The target was odorant binding protein 19 from the ladybird Harmonia axyridis, and the binder was a nanobody of 115 residues.

Target sequence: MKIVLVILLVASVWTGSKGYTSDEWKDFMRNLEAECQKETGVEYAKVLKAKEDESIDKSDKLLLKFVYCVSKTAGFVDDETNLNRDTMKMHLQNFGVSDDDLTKSFQVCSKKTETDIQIQVALFYECFHRYLPLKMKNN

Starting nanobody: QVQLVESGGALVQPGGSLRLSCAASGFTVRDALKRWYRQAPGKEREWVAGMLPKTTIPSYEDSVKGRFTISRDDARNTVYLQMNSLKPEDTAVYYCNVWYRRDYWGQGTQVTVSS

Predicted structure:
Amino acid sequence: MKIVLVILLVASVWTGSKGYTSDEWKDFMRNLEAECQKETGVEYAKVLKAKEDESIDKSDKLLLKFVYCVSKTAGFVDDETNLNRDTMKMHLQNFGVSDDDLTKSFQVCSKKTETDIQIQVALFYECFHRYLPLKMKNN
Amino acid sequence: QVQLVESGGALVQPGGSLRLSCAASGFTVRDALKRWYRQAPGKEREWVAGMLPKTTIPSYEDSVKGRFTISRDDARNTVYLQMNSLKPEDTAVYYCNVWYRRDYWGQGTQVTVSS
Repeated sequence: MKIVLVILLVASVWTGSKGYTSDEWKDFMRNLEAECQKETGVEYAKVLKAKEDESIDKSDKLLLKFVYCVSKTAGFVDDETNLNRDTMKMHLQNFGVSDDDLTKSFQVCSKKTETDIQIQVALFYECFHRYLPLKMKNN
Repeated sequence: QVQLVESGGALVQPGGSLRLSCAASGFTVRDALKRWYRQAPGKEREWVAGMLPKTTIPSYEDSVKGRFTISRDDARNTVYLQMNSLKPEDTAVYYCNVWYRRDYWGQGTQVTVSS
């Protein structure tokens, strides 16, 4: 990875405060991800690649466990893969995501298509990750 | 055994203030996702305020922003909801809720705002 790309990624997160996230929320999510990385043993490079690709490699069992750990610990999903709208609102309130945008994202992303819990949670993660960062960026 | 016990509900006049408490046992409240809900007669339970695990990051339903404040006291293992500038529309049973591997609910405490 070129040093320029690393600097741009850090600067993008830092400059992403144009009416988007608070630094406190970003630190919270970073710490939560670090805890789940320790718990699952997933390599950090795999997490970064999944974020860059906006896609979770469904053959990577440690990555699937990581995404599930993050989603459960943050309160986004329960043990039956039910999404929690109130929790999503709690996390996203400082991103300028309206109730209408949240409703639309649930209509697009909340359908269950898989019986494997970790696969289904990865699909939710992919859908919301692609949808929500774009909406936050455009606000 | 996880328990949540709310207290502090009372009858107050419009414009008044109340502080609700939610004393927790059986887990460390700091580590849980903490929420306050309310349910008015004949209405569905609605989310009011929340605090993210291991932080003090708060969030609020739009109608209570600027009037209500969620907080916690880790030494007392207790969550609070400070309610200022109370309106008749705030009349409800208020519930403490935590997410800690599953949902846990308190029994509720009645808040009535009436002249």

The site combined helices and loops. Its helices offered nonpolar side chains (W25, F28, M90) among polar and acidic ones (E24, E35, D86, T87), with a loop around G75 nearby. Both chains are numbered sequentially, so nanobody positions do not follow an antibody numbering scheme. Every structure and binding outcome here came from prediction, and none from measurement.

At the start, the nanobody's CDR2 lay against the target's E24, W25, F28 and H91, with its K54 forming a salt bridge to E35. CDR1 and the framework covered the target's D86, T87 and M90, while CDR3 reached the G75 loop. Each mutant was built on the best design so far and compared with it.

## Mutant 1: P58T

P58T, in CDR2, was predicted to boost binding. The proline had no consistent contact with the target, and threonine only brushed the target's N94, so contacts explained little. Removing the proline ring may have relaxed the local backbone. This mutant became the best design so far.

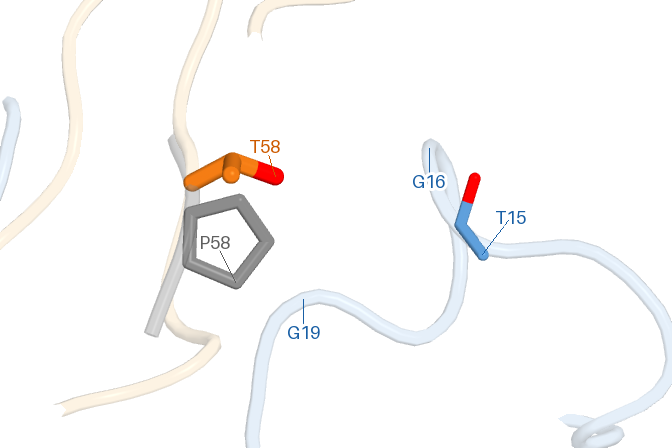
P58T near target residues T15, G16 and G19, with the old side chain gray, the new one orange and the target's residues blue. Throughout, dashed lines are the polar contacts of just the one model drawn; the text counts only contacts that most of the models share.

## Mutant 2: P53V, T55N, I57F, T58I

Together, P53V, T55N, I57F and T58I had a strongly negative predicted effect. The original residues at 53, 55 and 57 had covered the target's E24, W25 and F28. The mutant could not be placed reliably on the target, and no single CDR2 mutation could be blamed. All were discarded.

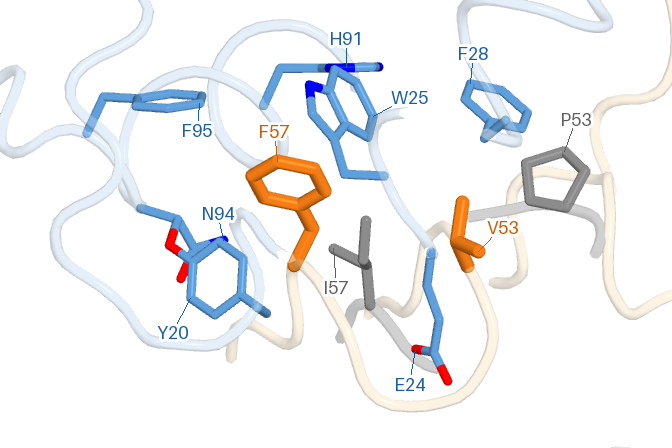
I57F and P53V with target residues Y20, E24, W25 and F28.

## Mutant 3: G50M, P53R, T56M, I57F

The CDR2 combination G50M, P53R, T56M and I57F was predicted to diminish binding sharply and was dropped. No dependable complex emerged. Every replacement was larger, which may have crowded the interface, and methionine lacked the hydroxyl that had suited T56 to hydrogen bonding with the target's E24.

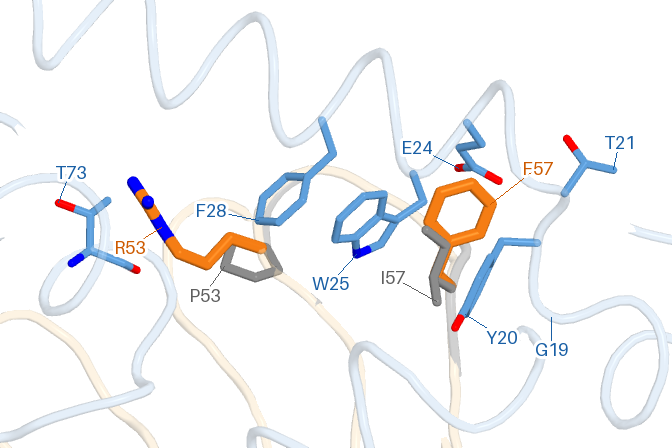
I57F and P53R, laid onto the earlier design's pose, with target residues Y20, E24, W25 and F28.

## Mutant 4: T56L

T56L alone was predicted to diminish binding greatly. Threonine had hydrogen-bonded to the target's E24 through both backbone and side chain, whereas leucine hardly reached it. New packing between the nanobody's L52 and the target's W25 did not compensate. In this pose, the carboxylate apparently needed its polar partner, and T56 was retained.

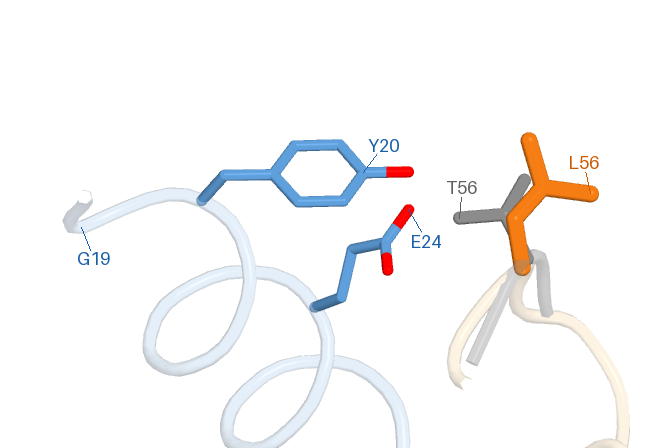
T56L beside target residues G19, Y20 and E24.

## Mutant 5: R35N, L52V

For R35N in CDR1 with L52V in CDR2, the predicted effect was strongly negative. Arginine had hydrogen-bonded to the target's T87 and lain against M90, but the shorter asparagine only grazed M90. Valine kept leucine's contacts with the target's M90 and H91 and added F28, while the nanobody's S59 gained hydrogen bonds. Losing arginine's reach was therefore the likelier cause, though it was not isolated. Neither mutation was kept.

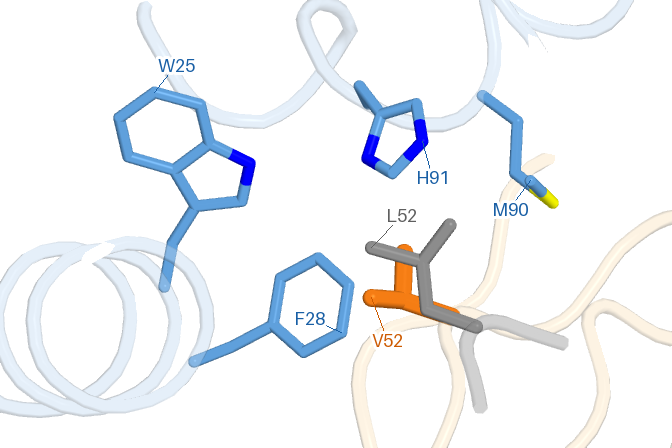
L52V among target residues W25, F28, M90 and H91.

## Mutant 6: T56K, W99M

Pairing T56K in CDR2 with W99M in CDR3 was predicted to diminish binding severely. Despite its complementary charge, lysine scarcely met the target's E24, and threonine's hydrogen bonds disappeared. Methionine still touched the target's K72 but lost tryptophan's hydrogen bond to that backbone and its packing against G75 and D78. Either loss could have mattered, and the pair was rejected.

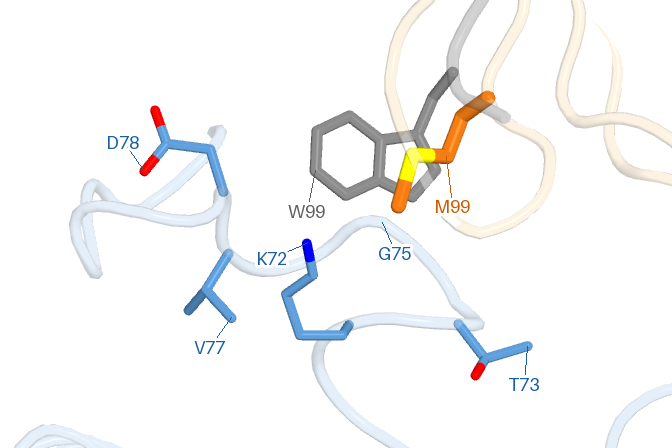
W99M with target residues K72, G75, V77 and D78.

## Mutant 7: L33I, G50R, L52R, T58I

L33I in CDR1, with G50R, L52R and T58I in CDR2, had a large negative predicted effect and was set aside. The nanobody's L33, G50 and L52 had all faced the target's M90, and the mutant had no reliable pose. Long, charged arginines plausibly suited this nonpolar surface poorly, but the individual effects were unresolved.

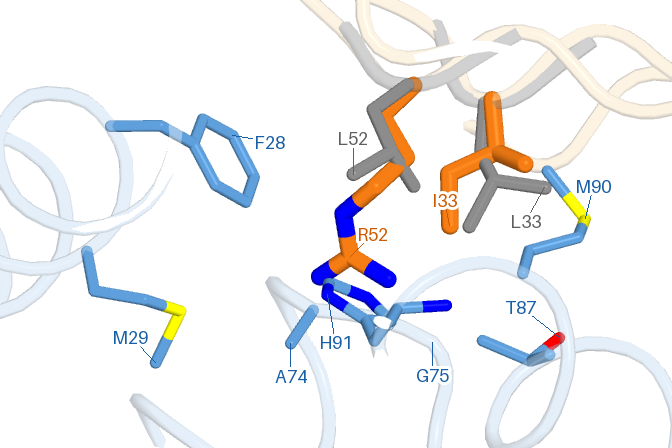
L52R and L33I, laid onto the earlier design's pose, with target residues F28, A74, M90 and H91.

## Mutant 8: G50H

By itself, G50H was predicted to diminish binding drastically, so glycine stayed. It had made only marginal contact with the target's M90, yet histidine left the complex without a trustworthy pose. Together with the methionine and arginine mutants, this suggested that position 50 had little room for a bulky side chain.

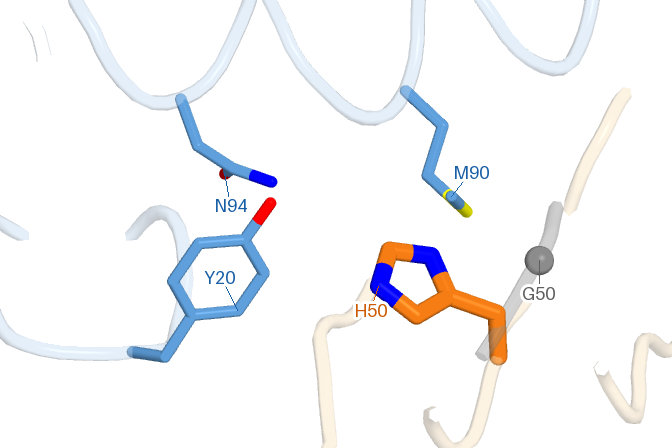
G50H near target residues Y20, M90 and N94.

## Mutant 9: R35L, T55N

The predicted effect of R35L with T55N was strongly negative, and both were abandoned. Leucine could not reproduce arginine's hydrogen bond to the target's T87, while asparagine replaced a threonine that had rested against E24 and F28. With no convincing pose for the mutant, these explanations remained tentative.

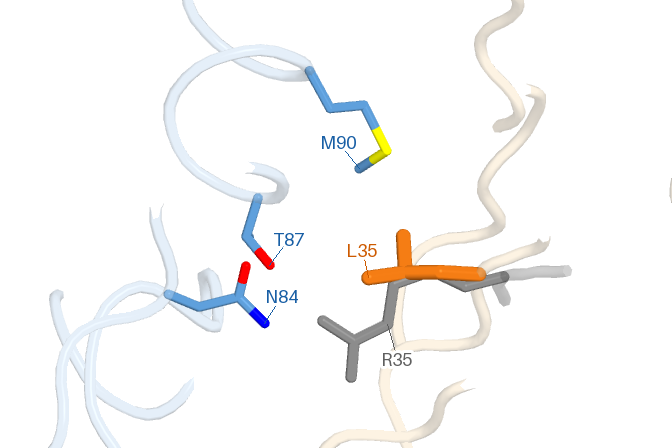
R35L with target residues N84, T87 and M90.

## Mutant 10: P53L, T55I

P53L and T55I together were predicted to diminish binding and were not adopted. Leucine still met the target's F28, and isoleucine still met E24 and F28, so the contacts did not explain the decline. Extra hydrophobic bulk evidently offered no net advantage here.

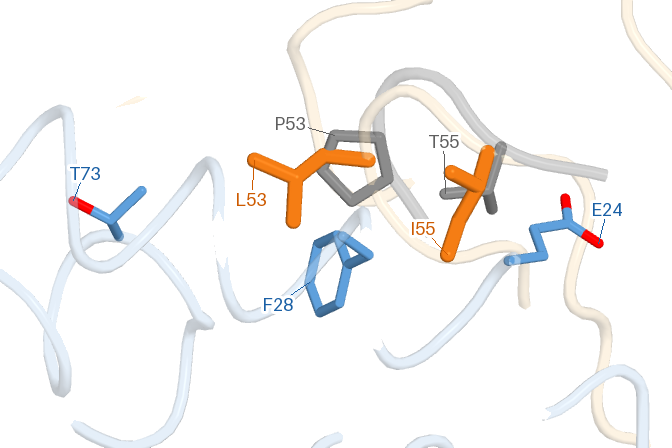
T55I and P53L against target residues E24, F28 and T73.

## Mutant 11: T58Q

T58Q was predicted to leave binding essentially unchanged. Glutamine skimmed the target's Q93 as well as N94, and the nanobody's W99 gained contact with the target's V77. Position 58 seemed peripheral enough to accept either polar residue, and threonine remained.

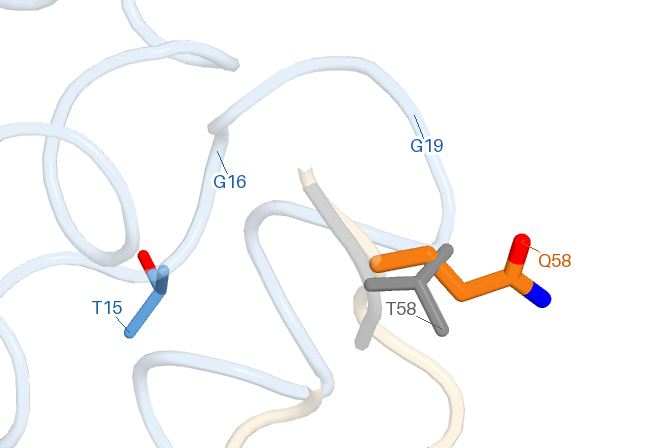
T58Q near target residues T15, G16 and G19.

## Mutant 12: L33I, R101G

Combining L33I in CDR1 with R101G in CDR3 had a positive predicted effect. Isoleucine kept leucine's packing against the target's M90 and also reached A74. Position 101 lay at the fringe of the target's K72 before and after, although glycine removed a positive charge near that lysine. Better packing or less repulsion could have contributed. Both mutations entered the best design so far.

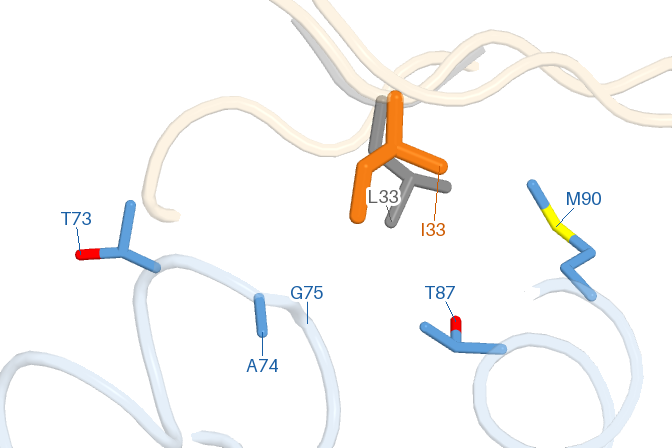
L33I with target residues A74, G75, T87 and M90.

## Mutant 13: A32Y, T55S, I57L, W99Q

A32Y, T55S, I57L and W99Q were jointly predicted to boost binding, and all were carried forward. The pose shifted. In CDR2, leucine added the target's Y20 and F28 to isoleucine's contacts with E24 and W25, while serine kept F28 but left E24. In CDR3, glutamine exchanged tryptophan's packing and its bond to the target's K72 for hydrogen bonds to the backbone of G75 and V77. CDR1 position 32 made no lasting contact as either residue.

Elsewhere, the nanobody's R35 gained a hydrogen bond to the target's N84, while its T56 lost the bonds to E24. Those bonds thus appeared dispensable in the new arrangement. No single mutation could claim the gain.

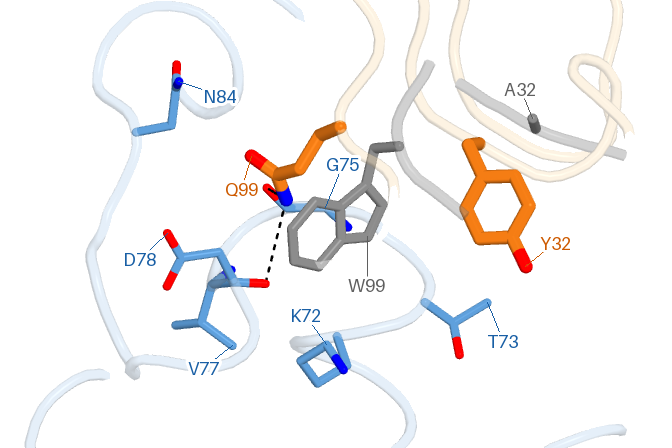
W99Q and A32Y with target residues K72, G75, V77 and D78.

## Mutant 14: R35F, S55T

R35F with S55T was predicted to diminish binding markedly and was discarded. Phenylalanine lay against the target's T87 and M90 but could not replace arginine's hydrogen bonds to N84 and T87. Threonine met the target's F28 just as serine had, though neighboring CDR2 residues lost packing. As with asparagine and leucine, the result suggested a need for a long hydrogen-bond donor at 35, although each replacement had come with another mutation.

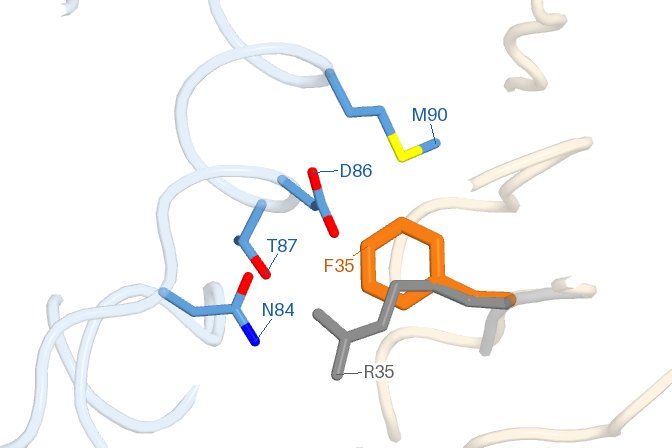
R35F with target residues N84, D86, T87 and M90.

## Mutant 15: L57I

Reverting position 57 with L57I had a negative predicted effect. Isoleucine kept contact with the target's Y20, E24 and F28 but lost W25, and the nanobody's K54 left the target's T73. Leucine branches farther from the backbone, which probably fitted this aromatic patch better. It was retained.

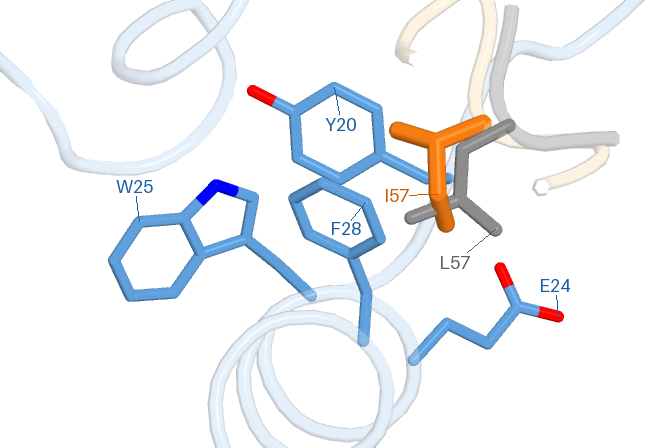
L57I against target residues Y20, E24, W25 and F28.

## Mutant 16: M51A, S59N

The CDR2 pair M51A and S59N was predicted to diminish binding and was rejected. Position 51 stayed marginal to the target's M90. Where serine had simply rested on M90, asparagine hydrogen-bonded to its backbone and to Q93, and touched Y20. However, the nanobody's R35, P53 and K54 all lost packing. The new bonds may have come at the expense of the wider fit, or alanine may have weakened the loop's support.

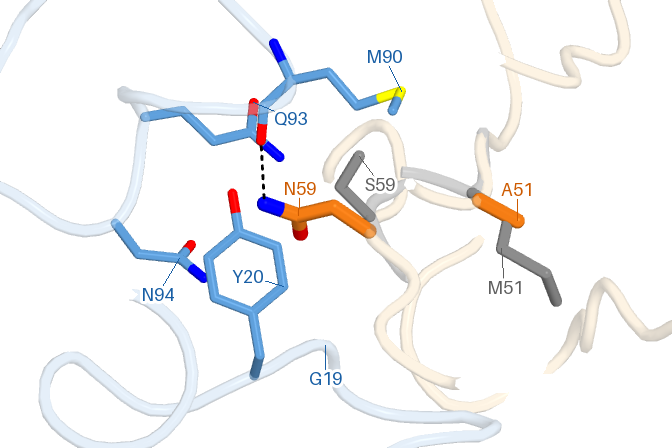
S59N and M51A with target residues Y20, M90, Q93 and N94.

## Mutant 17: L52T, S55G, L57I, S59A

For L52T, S55G, L57I and S59A, the predicted effect was strongly negative, and none was kept. The two leucines had covered the target's Y20, W25, F28 and H91, and the serines had met F28 and M90. The mutant had no credible pose, perhaps because too much CDR2 packing was removed at once.

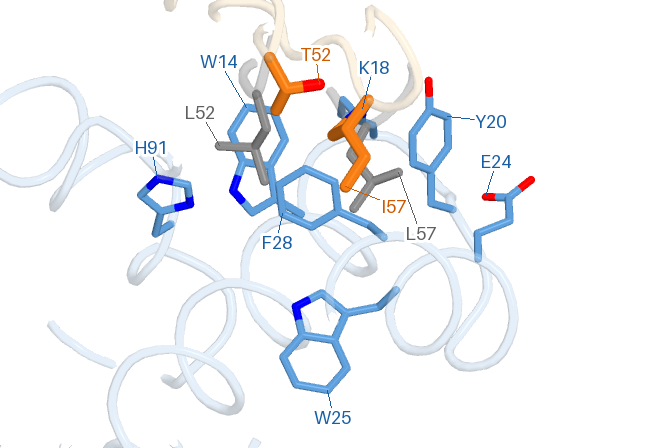
L57I and L52T with target residues Y20, W25, F28 and H91.

## Mutant 18: S55D, Q99E

S55D with Q99E was predicted to diminish binding substantially, and both were dropped. Aspartate kept serine's contact with the target's F28 but put a charge against that ring. Glutamate lost glutamine's hydrogen bonds to the target's G75 and V77 backbone. It bonded to the D78 backbone instead, close to that residue's negative side chain. Repulsion and the loss of an amide donor offered a plausible explanation, though aspartate may also have contributed.

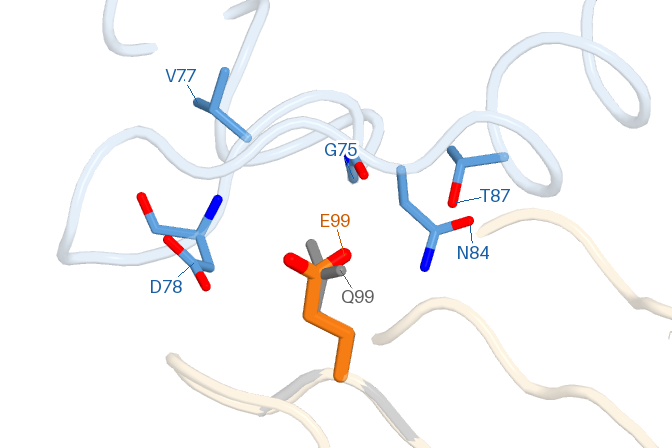
Q99E with target residues G75, V77 and D78.

## The design and its target

Mutant 13 was the best design overall, carrying A32Y, L33I, T55S, I57L, P58T, W99Q and R101G. Its interface was modelled with confidence, and its predicted binding was far better than that of the starting nanobody.

Final nanobody: QVQLVESGGALVQPGGSLRLSCAASGFTVRDYIKRWYRQAPGKEREWVAGMLPKSTLTSYEDSVKGRFTISRDDARNTVYLQMNSLKPEDTAVYYCNVQYGRDYWGQGTQVTVSS

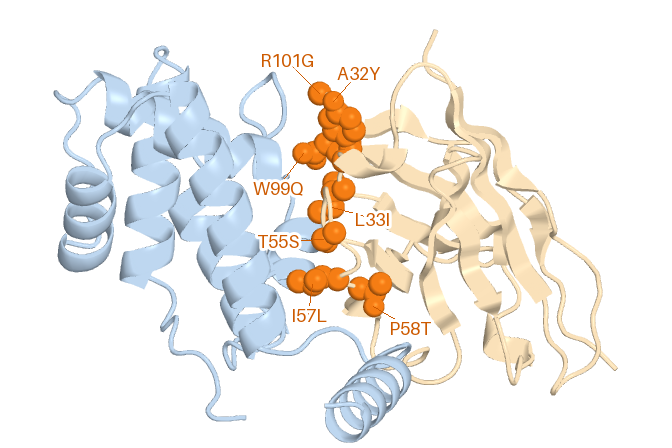
The whole final complex, with the target pale blue, the nanobody pale orange and side chains that differ from the start as orange spheres.

The predictions favored aliphatic packing against the target's aromatic patch of Y20, W25, F28 and H91, supplied by the nanobody's L52 and L57, with compact P53 and S55 alongside. At 57, leucine was preferred to isoleucine in the final pose. The target's M90 was enclosed by the nanobody's I33, R35, W47, L52 and S59, with glycine leaving space at 50.

Around this packing, the predictions favored well-matched polar groups: arginine at 35 for the target's N84 and T87, and a neutral amide at 99 for the backbone of G75 and V77. The nanobody's Y37 and K54 also paired with the target's D86 and E35, although neither was varied.

The predictions argued against bulk at 50, shorter or nonpolar residues at 35, and acidic residues at 55 and 99 together. They also disfavored removing the hydrogen bonds between the nanobody's T56 and the target's E24 unless other contacts replaced them.